Client: What is the target, and where is the site?

Consultant: It is a tail assembly chaperone from an unclassified Casjensviridae virus, possibly just one domain. The site is mostly helical and hydrophobic, with some charged residues and loops.

Client: The target sequence is: MDTPETFEIPSEPFSFNGKTVQLRGLTLAHIIFIVREHRPALEKLFDKAITGQVEASGFAVAMELAEDFGPVAGRLIACGMGKPELADQMAQLPASAQIVALEIVVRLTLKQEGGLEKLMEIVTQTLIRVNQEMSRRV

The starting 87-residue minibinder is: MDEEFEKRFKKVLKLFREEFKEFRKELEEFEEEFKKKKKKKKDEEEEEIIEEAFEIFEALYYLRFIIAFLAFLIVVALMEKEEKKSQ

Predicted structure:
């Protein structure tokens, strides 16, 4: 009878409305799934973030972007709980609660996924090399 | 909200907007370079490996965007909290 490896997956508590859940870092599979599922929403949010359509209030822009991010945030938090099916419930959390939960999930993702950190470093170095080539050609 | 607070918000928003524009440019350049490598690979096994690598890198690019956007929201939230405290 095999006993699984006894490595504990690091987790941190997150509390809201008297309930406490454990949040864990995302796997690469979670990240790929979320990007596939939410690509149109991510692209729309990305476009909103870089356009100049908002001229009135910077804070109003930030709140509008935060609300558009809600469904993605909900899936991220639900995956961090190990219960992806709860994404809609997590999307309904207040933005301040979502930010707290997301900070935990993202921080654990970057720390726990040594391979993910390595891949992020490779991607970053690739972007630096591309930028250097673009600057040389200019 | 007073004029000083709004100026600080616009400055923060401008900084993050420039970062998002740079990220989009980098993603588009990465996609173009990836298309060039895909066209050069004629072996079916090599093409499958290249496709899997592209999906992973693309997901990591969007994760970087999500992290930057989260940092922006945190900064905005901290600025709002500090402004209310000073009132």
């Amino acid at each position: 009878m095999d006993t699984p490896e006894t490595f504990e997956i690091p987790s941190e508590p997150f509390s809201f409305n008297g309930k406490t859940v454990q949040l864990r870092g995302l796997t690469l599979a979670h990240i790929i799934f979320i990007v596939r599922e939410h690509r149109p929403a991510l692209e729309k949010l990305f476009d909103k973030a870089i356009t100049g359509q908002v001229e009135a209030s910077g804070f109003a822009v930030a709140m509008e972007l935060a609300e558009d991010f809600g469904p993605v945030a909900g899936r991220l938090i639900a995956c961090g709980m190990g219960k992806p099916e709860l994404a809609d419930q997590m999307a309904q959390l207040p933005a301040s609660a979502q930010i707290v939960a997301l900070e935990i999930v993202v921080r654990l993702t970057l720390k726990q996924e040594g391979g993910l950190e390595k891949l992020m470093e490779i991607v970053t170095q690739t972007l630096i090399r591309v930028n250097q080539e673009m600057s040389r050609r200019v | 909200m007073d004029e000083e607070f709004e100026k600080r918000f616009k400055k923060v928003l401008k900084l993050f907007r420039e970062e998002f524009k740079e990220f989009r440019k980098e993603l588009e350049e990465f996609e173009e370079e990836f298309k060039k490598k895909k066209k050069k690979k004629k072996d079916e096994e090599e093409e499958e490996i290249i496709e899997e690598a592209f999906e992973i890198f693309e997901a990591l690019y969007y994760l970087r965007f999500i992290i930057a956007f989260l940092a922006f929201l945190i900064v905005v939230a901290l600025m709002e909290k500090e402004e209310k405290k000073s009132q």

Consultant: Its two helices lie against that site. All structures and binding effects here are computed, not measured.

Client: What does p.Arg24Glu + p.Phe65Tyr do?

Consultant: It is predicted to bind worse, with no reliable pose. Binder Arg24 originally pairs with target Asp47, which glutamate could repel, while tyrosine brings a hydroxyl toward target Leu45 and Phe46. Either edit could be responsible.

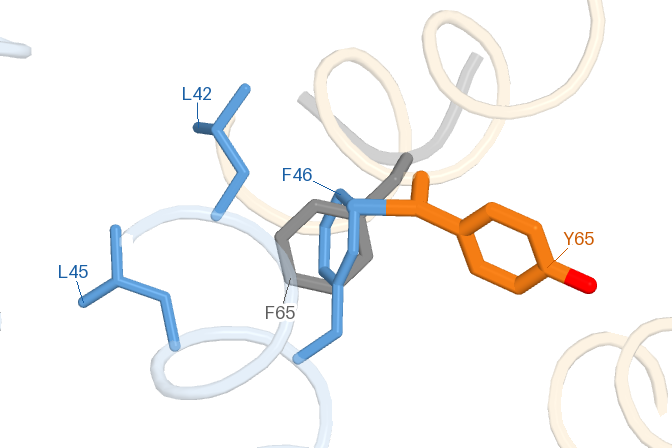
Close-up of p.Phe65Tyr near target Leu42, Leu45 and Phe46, with old side chains gray, new ones orange and target residues blue. In every panel, a dashed line is a polar contact in that particular model; the text counts only contacts that most of the models share.

Client: And p.Leu63Phe + p.Ile67Ala?

Consultant: The modelled interface improves, making this the best design so far. In the second helix, Phe63 keeps target Ile31 and trades Leu116 for Val106 and Thr109. Ala67 only grazes target Val106 and Leu110, which isoleucine packed against. The smaller residue may make room for the ring.

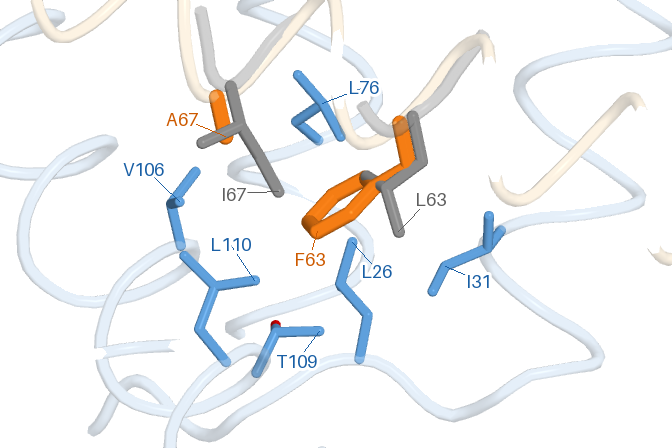
Close-up of p.Leu63Phe + p.Ile67Ala near target Ile31, Val106, Thr109 and Leu110.

Client: Building on that, what about p.Glu32Lys + p.Ala71Gly?

Consultant: Predicted binding is about the same, so neither is kept. Neither position holds a steady target contact, before or after.

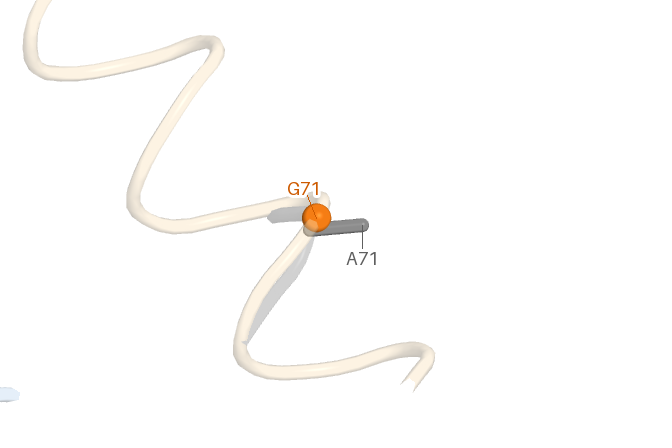
Close-up of p.Ala71Gly, with no target residue near enough to draw.

Client: How does p.Glu6Met + p.Lys14Arg fare?

Consultant: It scores below the best design so far. Binder Glu6 hydrogen-bonds to target Ser57 and the Gly58 backbone, whereas methionine merely brushes Gly58. Binder Phe9 also loses target Phe59, and position 14 makes no steady contact either way. The start of the first helix may be loosening.

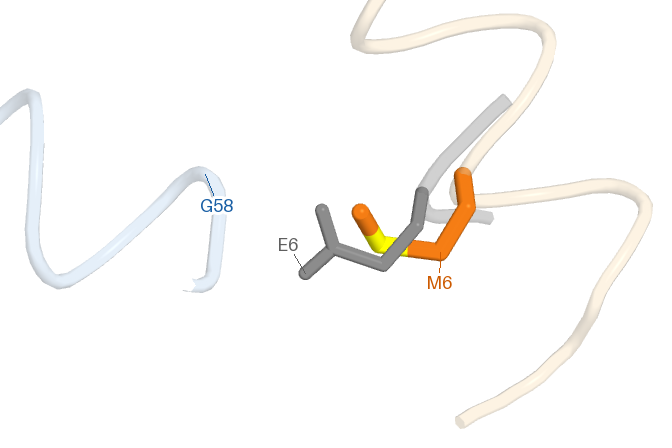
Close-up of p.Glu6Met beside target Gly58.

Client: What about p.Leu15Trp + p.Arg24Tyr?

Consultant: Predicted binding is far weaker, and no dependable pose emerges. Binder Leu15 has no steady target contact, but Arg24 lies against target Phe46 and Ile50 while pairing with Asp47. Tyrosine cannot supply that charge, a plausible cause, though the bulky tryptophan may contribute.

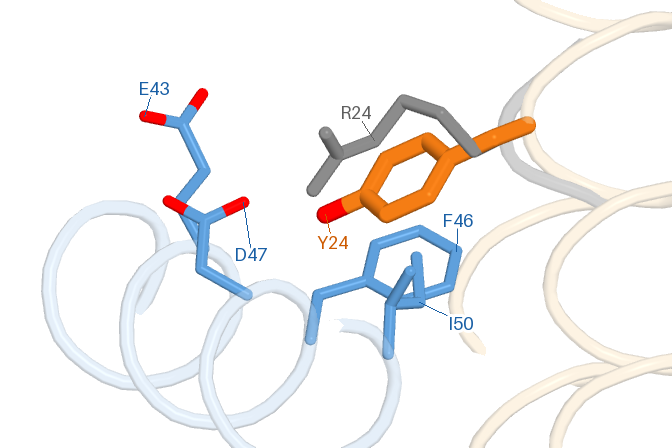
Close-up of p.Arg24Tyr laid onto the earlier pose, near target Phe46, Asp47 and Ile50.

Client: And p.Ala59Leu + p.Ile74Leu?

Consultant: The modelled interface deteriorates sharply, leaving the pose uncertain. Binder Ala59 nestles against target Ile31, Ile32 and Val35, where leucine may not fit. Reshaping binder Ile74, which rests on target Glu103, could matter too.

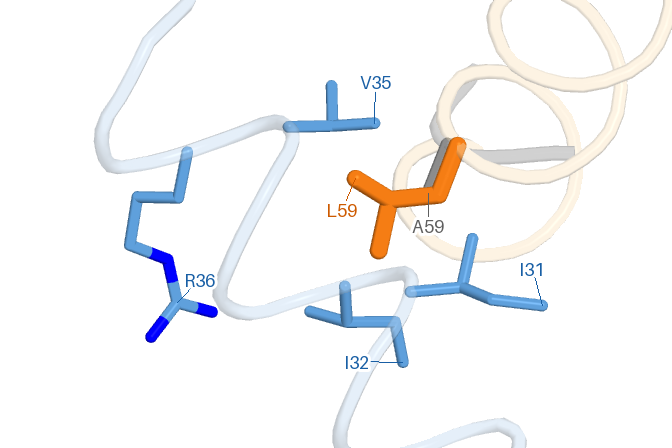
Close-up of p.Ala59Leu laid onto the earlier pose, near target Ile31, Ile32 and Val35.

Client: What happens with p.Lys10Met + p.Val12Asp?

Consultant: It is predicted to bind worse. Met10 touches target Val54 as lysine did, and position 12 stays out of steady contact. However, binder Glu6 loses its hydrogen bonds and Phe9 loses target Phe59. Aspartate favors helices poorly and may unsettle this stretch.

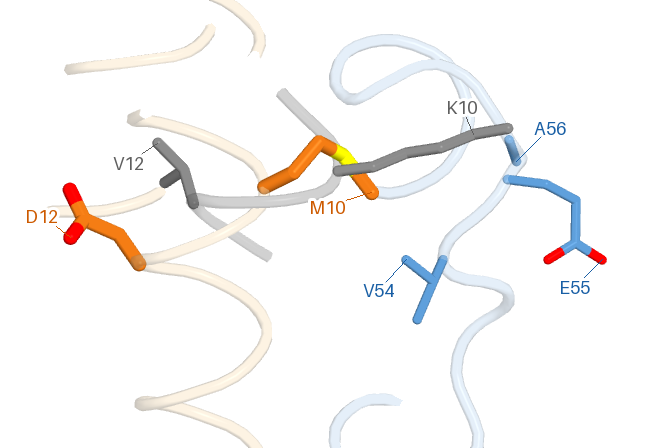
Close-up of p.Lys10Met + p.Val12Asp near target Val54, Glu55 and Ala56.

Client: How about p.Arg24Phe + p.Tyr62Met?

Consultant: It scores far below the best design so far, without a trustworthy pose. Phenylalanine cannot pair with target Asp47. Methionine lacks both the ring that binder Tyr62 sets against target Val35, Leu42 and Phe46 and the hydroxyl for bonding to Glu43. Both losses could count.

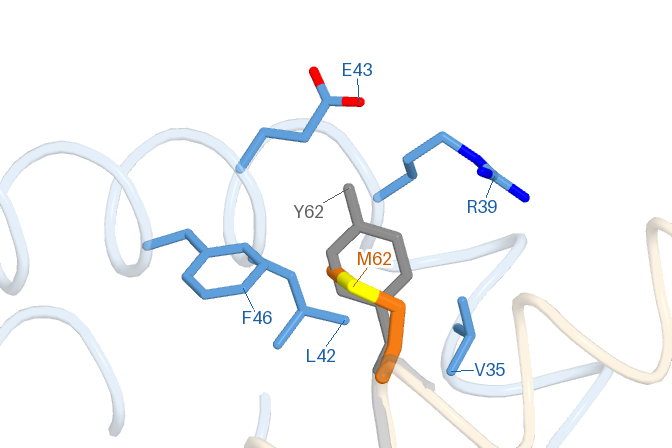
Close-up of p.Tyr62Met laid onto the earlier pose, near target Val35, Leu42, Glu43 and Phe46.

Client: And p.Glu6Met + p.Glu80Leu?

Consultant: Predicted binding is essentially unchanged, and neither is kept. Met6 again gives up the hydrogen bonds to target Ser57 and Gly58, while Leu80 contacts target Phe59 as glutamate did. Either those bonds are dispensable or leucine compensates, so the earlier decline cannot be pinned on Met6 alone.

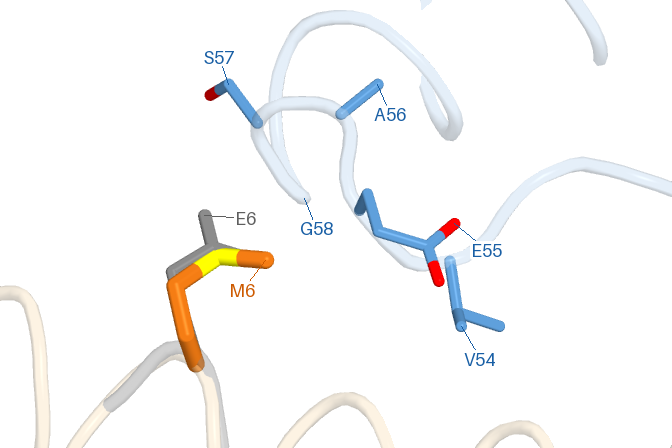
Close-up of p.Glu6Met near target Ser57 and Gly58.

Client: What does p.Leu70Val + p.Ala77Lys do?

Consultant: Predicted binding is stronger, and this becomes the best design so far. Val70 retains target Leu102 and Val106 and adds Phe69. Lys77 reaches target Ser96, where alanine had no steady contact, and binder Leu73 gains target Ile99. The second helix may seat more snugly, through either edit or both.

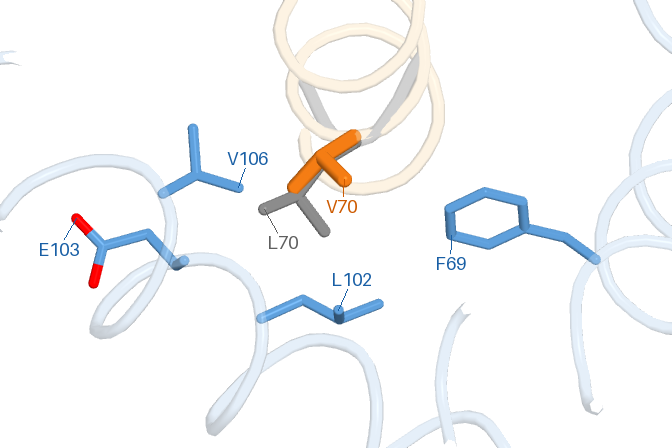
Close-up of p.Leu70Val near target Phe69, Leu102 and Val106.

Client: From there, what about p.Asp43Tyr + p.Val70Met?

Consultant: The modelled interface deteriorates. In the binder's loop, tyrosine forfeits the salt bridge from Asp43 to target Arg137. Met70 exchanges target Phe69 for Glu103. Compact valine may suit this hydrophobic spot better, but the lost charge pair could also explain the result.

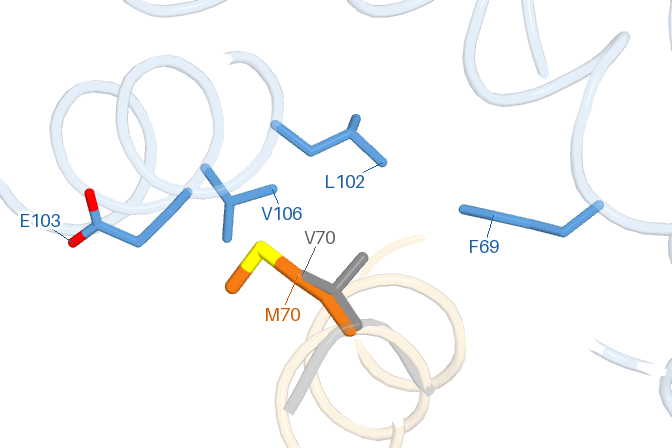
Close-up of p.Val70Met near target Phe69, Leu102, Glu103 and Val106.

Client: And p.Leu13Phe + p.Ala53Glu?

Consultant: It scores above the best design so far and takes its place. Binder Leu13 has no steady contact by this stage, whereas phenylalanine reaches target Val54, Gly58, Val61, Ala62 and Leu65. Glu53 loses alanine's contact with target Leu127, and binder Lys14 gains a salt bridge to target Glu55. The ring filling a hydrophobic hollow is the likelier cause, though it is not isolated.

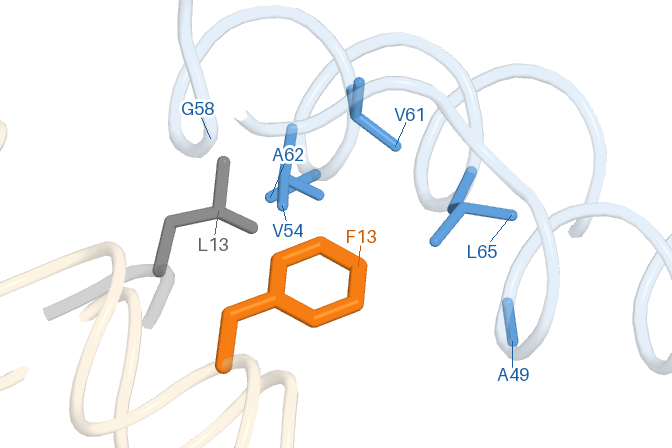
Close-up of p.Leu13Phe among target Val54, Gly58, Val61, Ala62 and Leu65.

Client: What about p.Glu33Val + p.Phe65Ala?

Consultant: It scores about level, so neither is adopted. Val33 just skims target Asn131, where glutamate made no steady contact. Ala65 loses target Leu45 but keeps Phe46, suggesting that a ring is optional here.

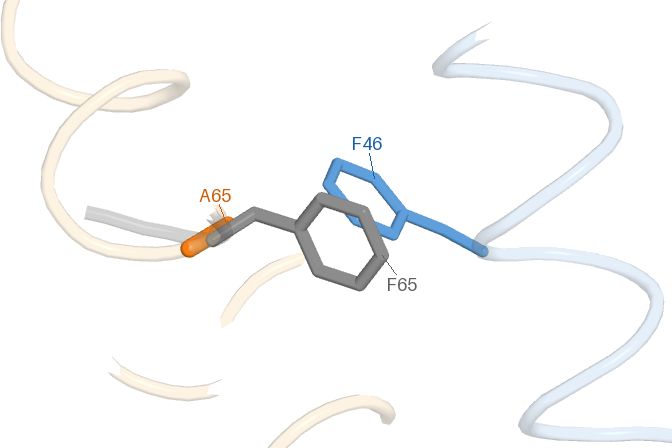
Close-up of p.Phe65Ala beside target Phe46.

Client: How does p.Glu55Val + p.Ile56Thr fare?

Consultant: The modelled interface holds steady, and both are set aside. Valine gives up binder Glu55's salt bridge to target Arg36 and most of its contact with Ile32, while Thr56 meets target Leu28 as isoleucine did. That charge pair seems to add little.

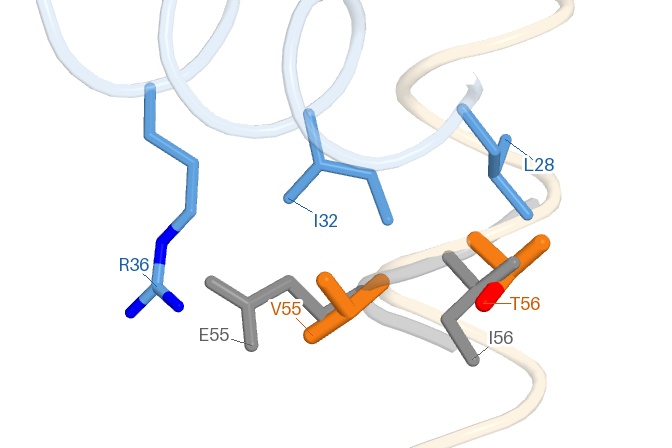
Close-up of p.Glu55Val + p.Ile56Thr near target Leu28, Ile32 and Arg36.

Client: And p.Arg17Val + p.Arg64Ala?

Consultant: This design is predicted to bind worse. Binder Arg17 hydrogen-bonds to the backbone of target Ala49, Ile50 and Gly52, whereas valine only packs against Ile50. Binder Glu6 and Lys10 lose backbone bonds too. Ala64 gains target Leu119 where arginine had no steady contact, so losing Arg17 is the more probable cause.

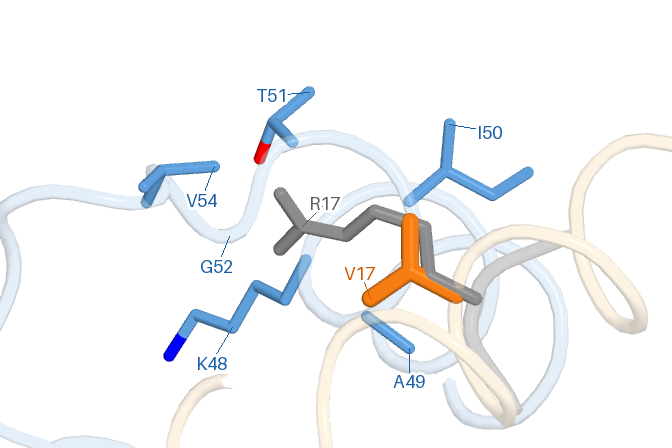
Close-up of p.Arg17Val near target Ala49, Ile50, Thr51 and Gly52.

Client: What about p.Lys37Ala + p.Glu45Lys?

Consultant: Predicted binding stays much the same, and neither is kept. Both binder positions lack steady target contacts before and after.

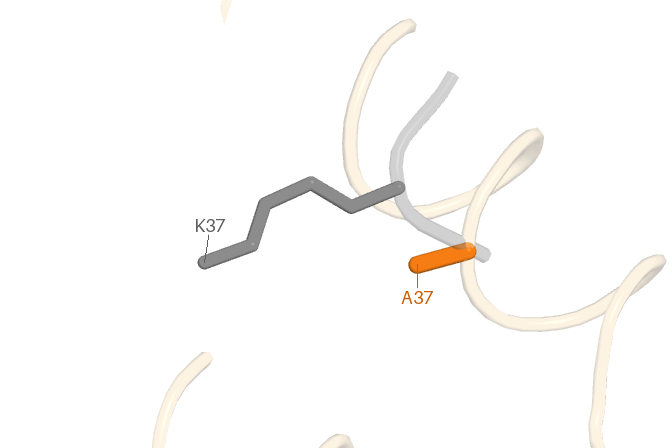
Close-up of p.Lys37Ala, with no target residue within drawing range.

Client: Which design is best overall?

Consultant: The one carrying p.Leu13Phe + p.Ala53Glu + p.Leu63Phe + p.Ile67Ala + p.Leu70Val + p.Ala77Lys. It is predicted to bind far better than the start, with a confidently modelled interface.

Its sequence is: MDEEFEKRFKKVFKLFREEFKEFRKELEEFEEEFKKKKKKKKDEEEEEIIEEEFEIFEALYYFRFIAAFVAFLIVVKLMEKEEKKSQ

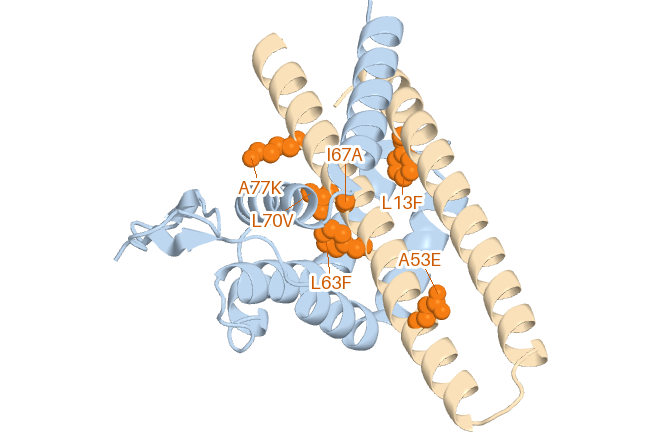
The final complex, with the target pale blue, the binder pale orange and side chains that differ from the start as orange spheres.

Client: So what does this target want from a binder?

Consultant: The predictions favor fitted hydrophobic packing with a few polar anchors, although paired edits leave individual credit uncertain. On the binder's first helix, that means Phe13 against the target patch from Val54 to Leu65, Arg17 bonding to the backbone around target Ile50, and Arg24 pairing with target Asp47.

On the second helix, they favor small Ala59 against target Ile31, Ile32 and Val35, and Tyr62 bonding to target Glu43. Further along come aromatic Phe63 with small Ala67, compact Val70 by target Phe69, and long Lys77, which finally rests on target Ile99. Binder positions 55, 56 and 65 appear more forgiving.

Avoid removing the arginines at binder positions 17 and 24, enlarging 59, or replacing Tyr62, and be wary of methionine at 70 or aspartate at 12. Each accompanies weaker predicted binding.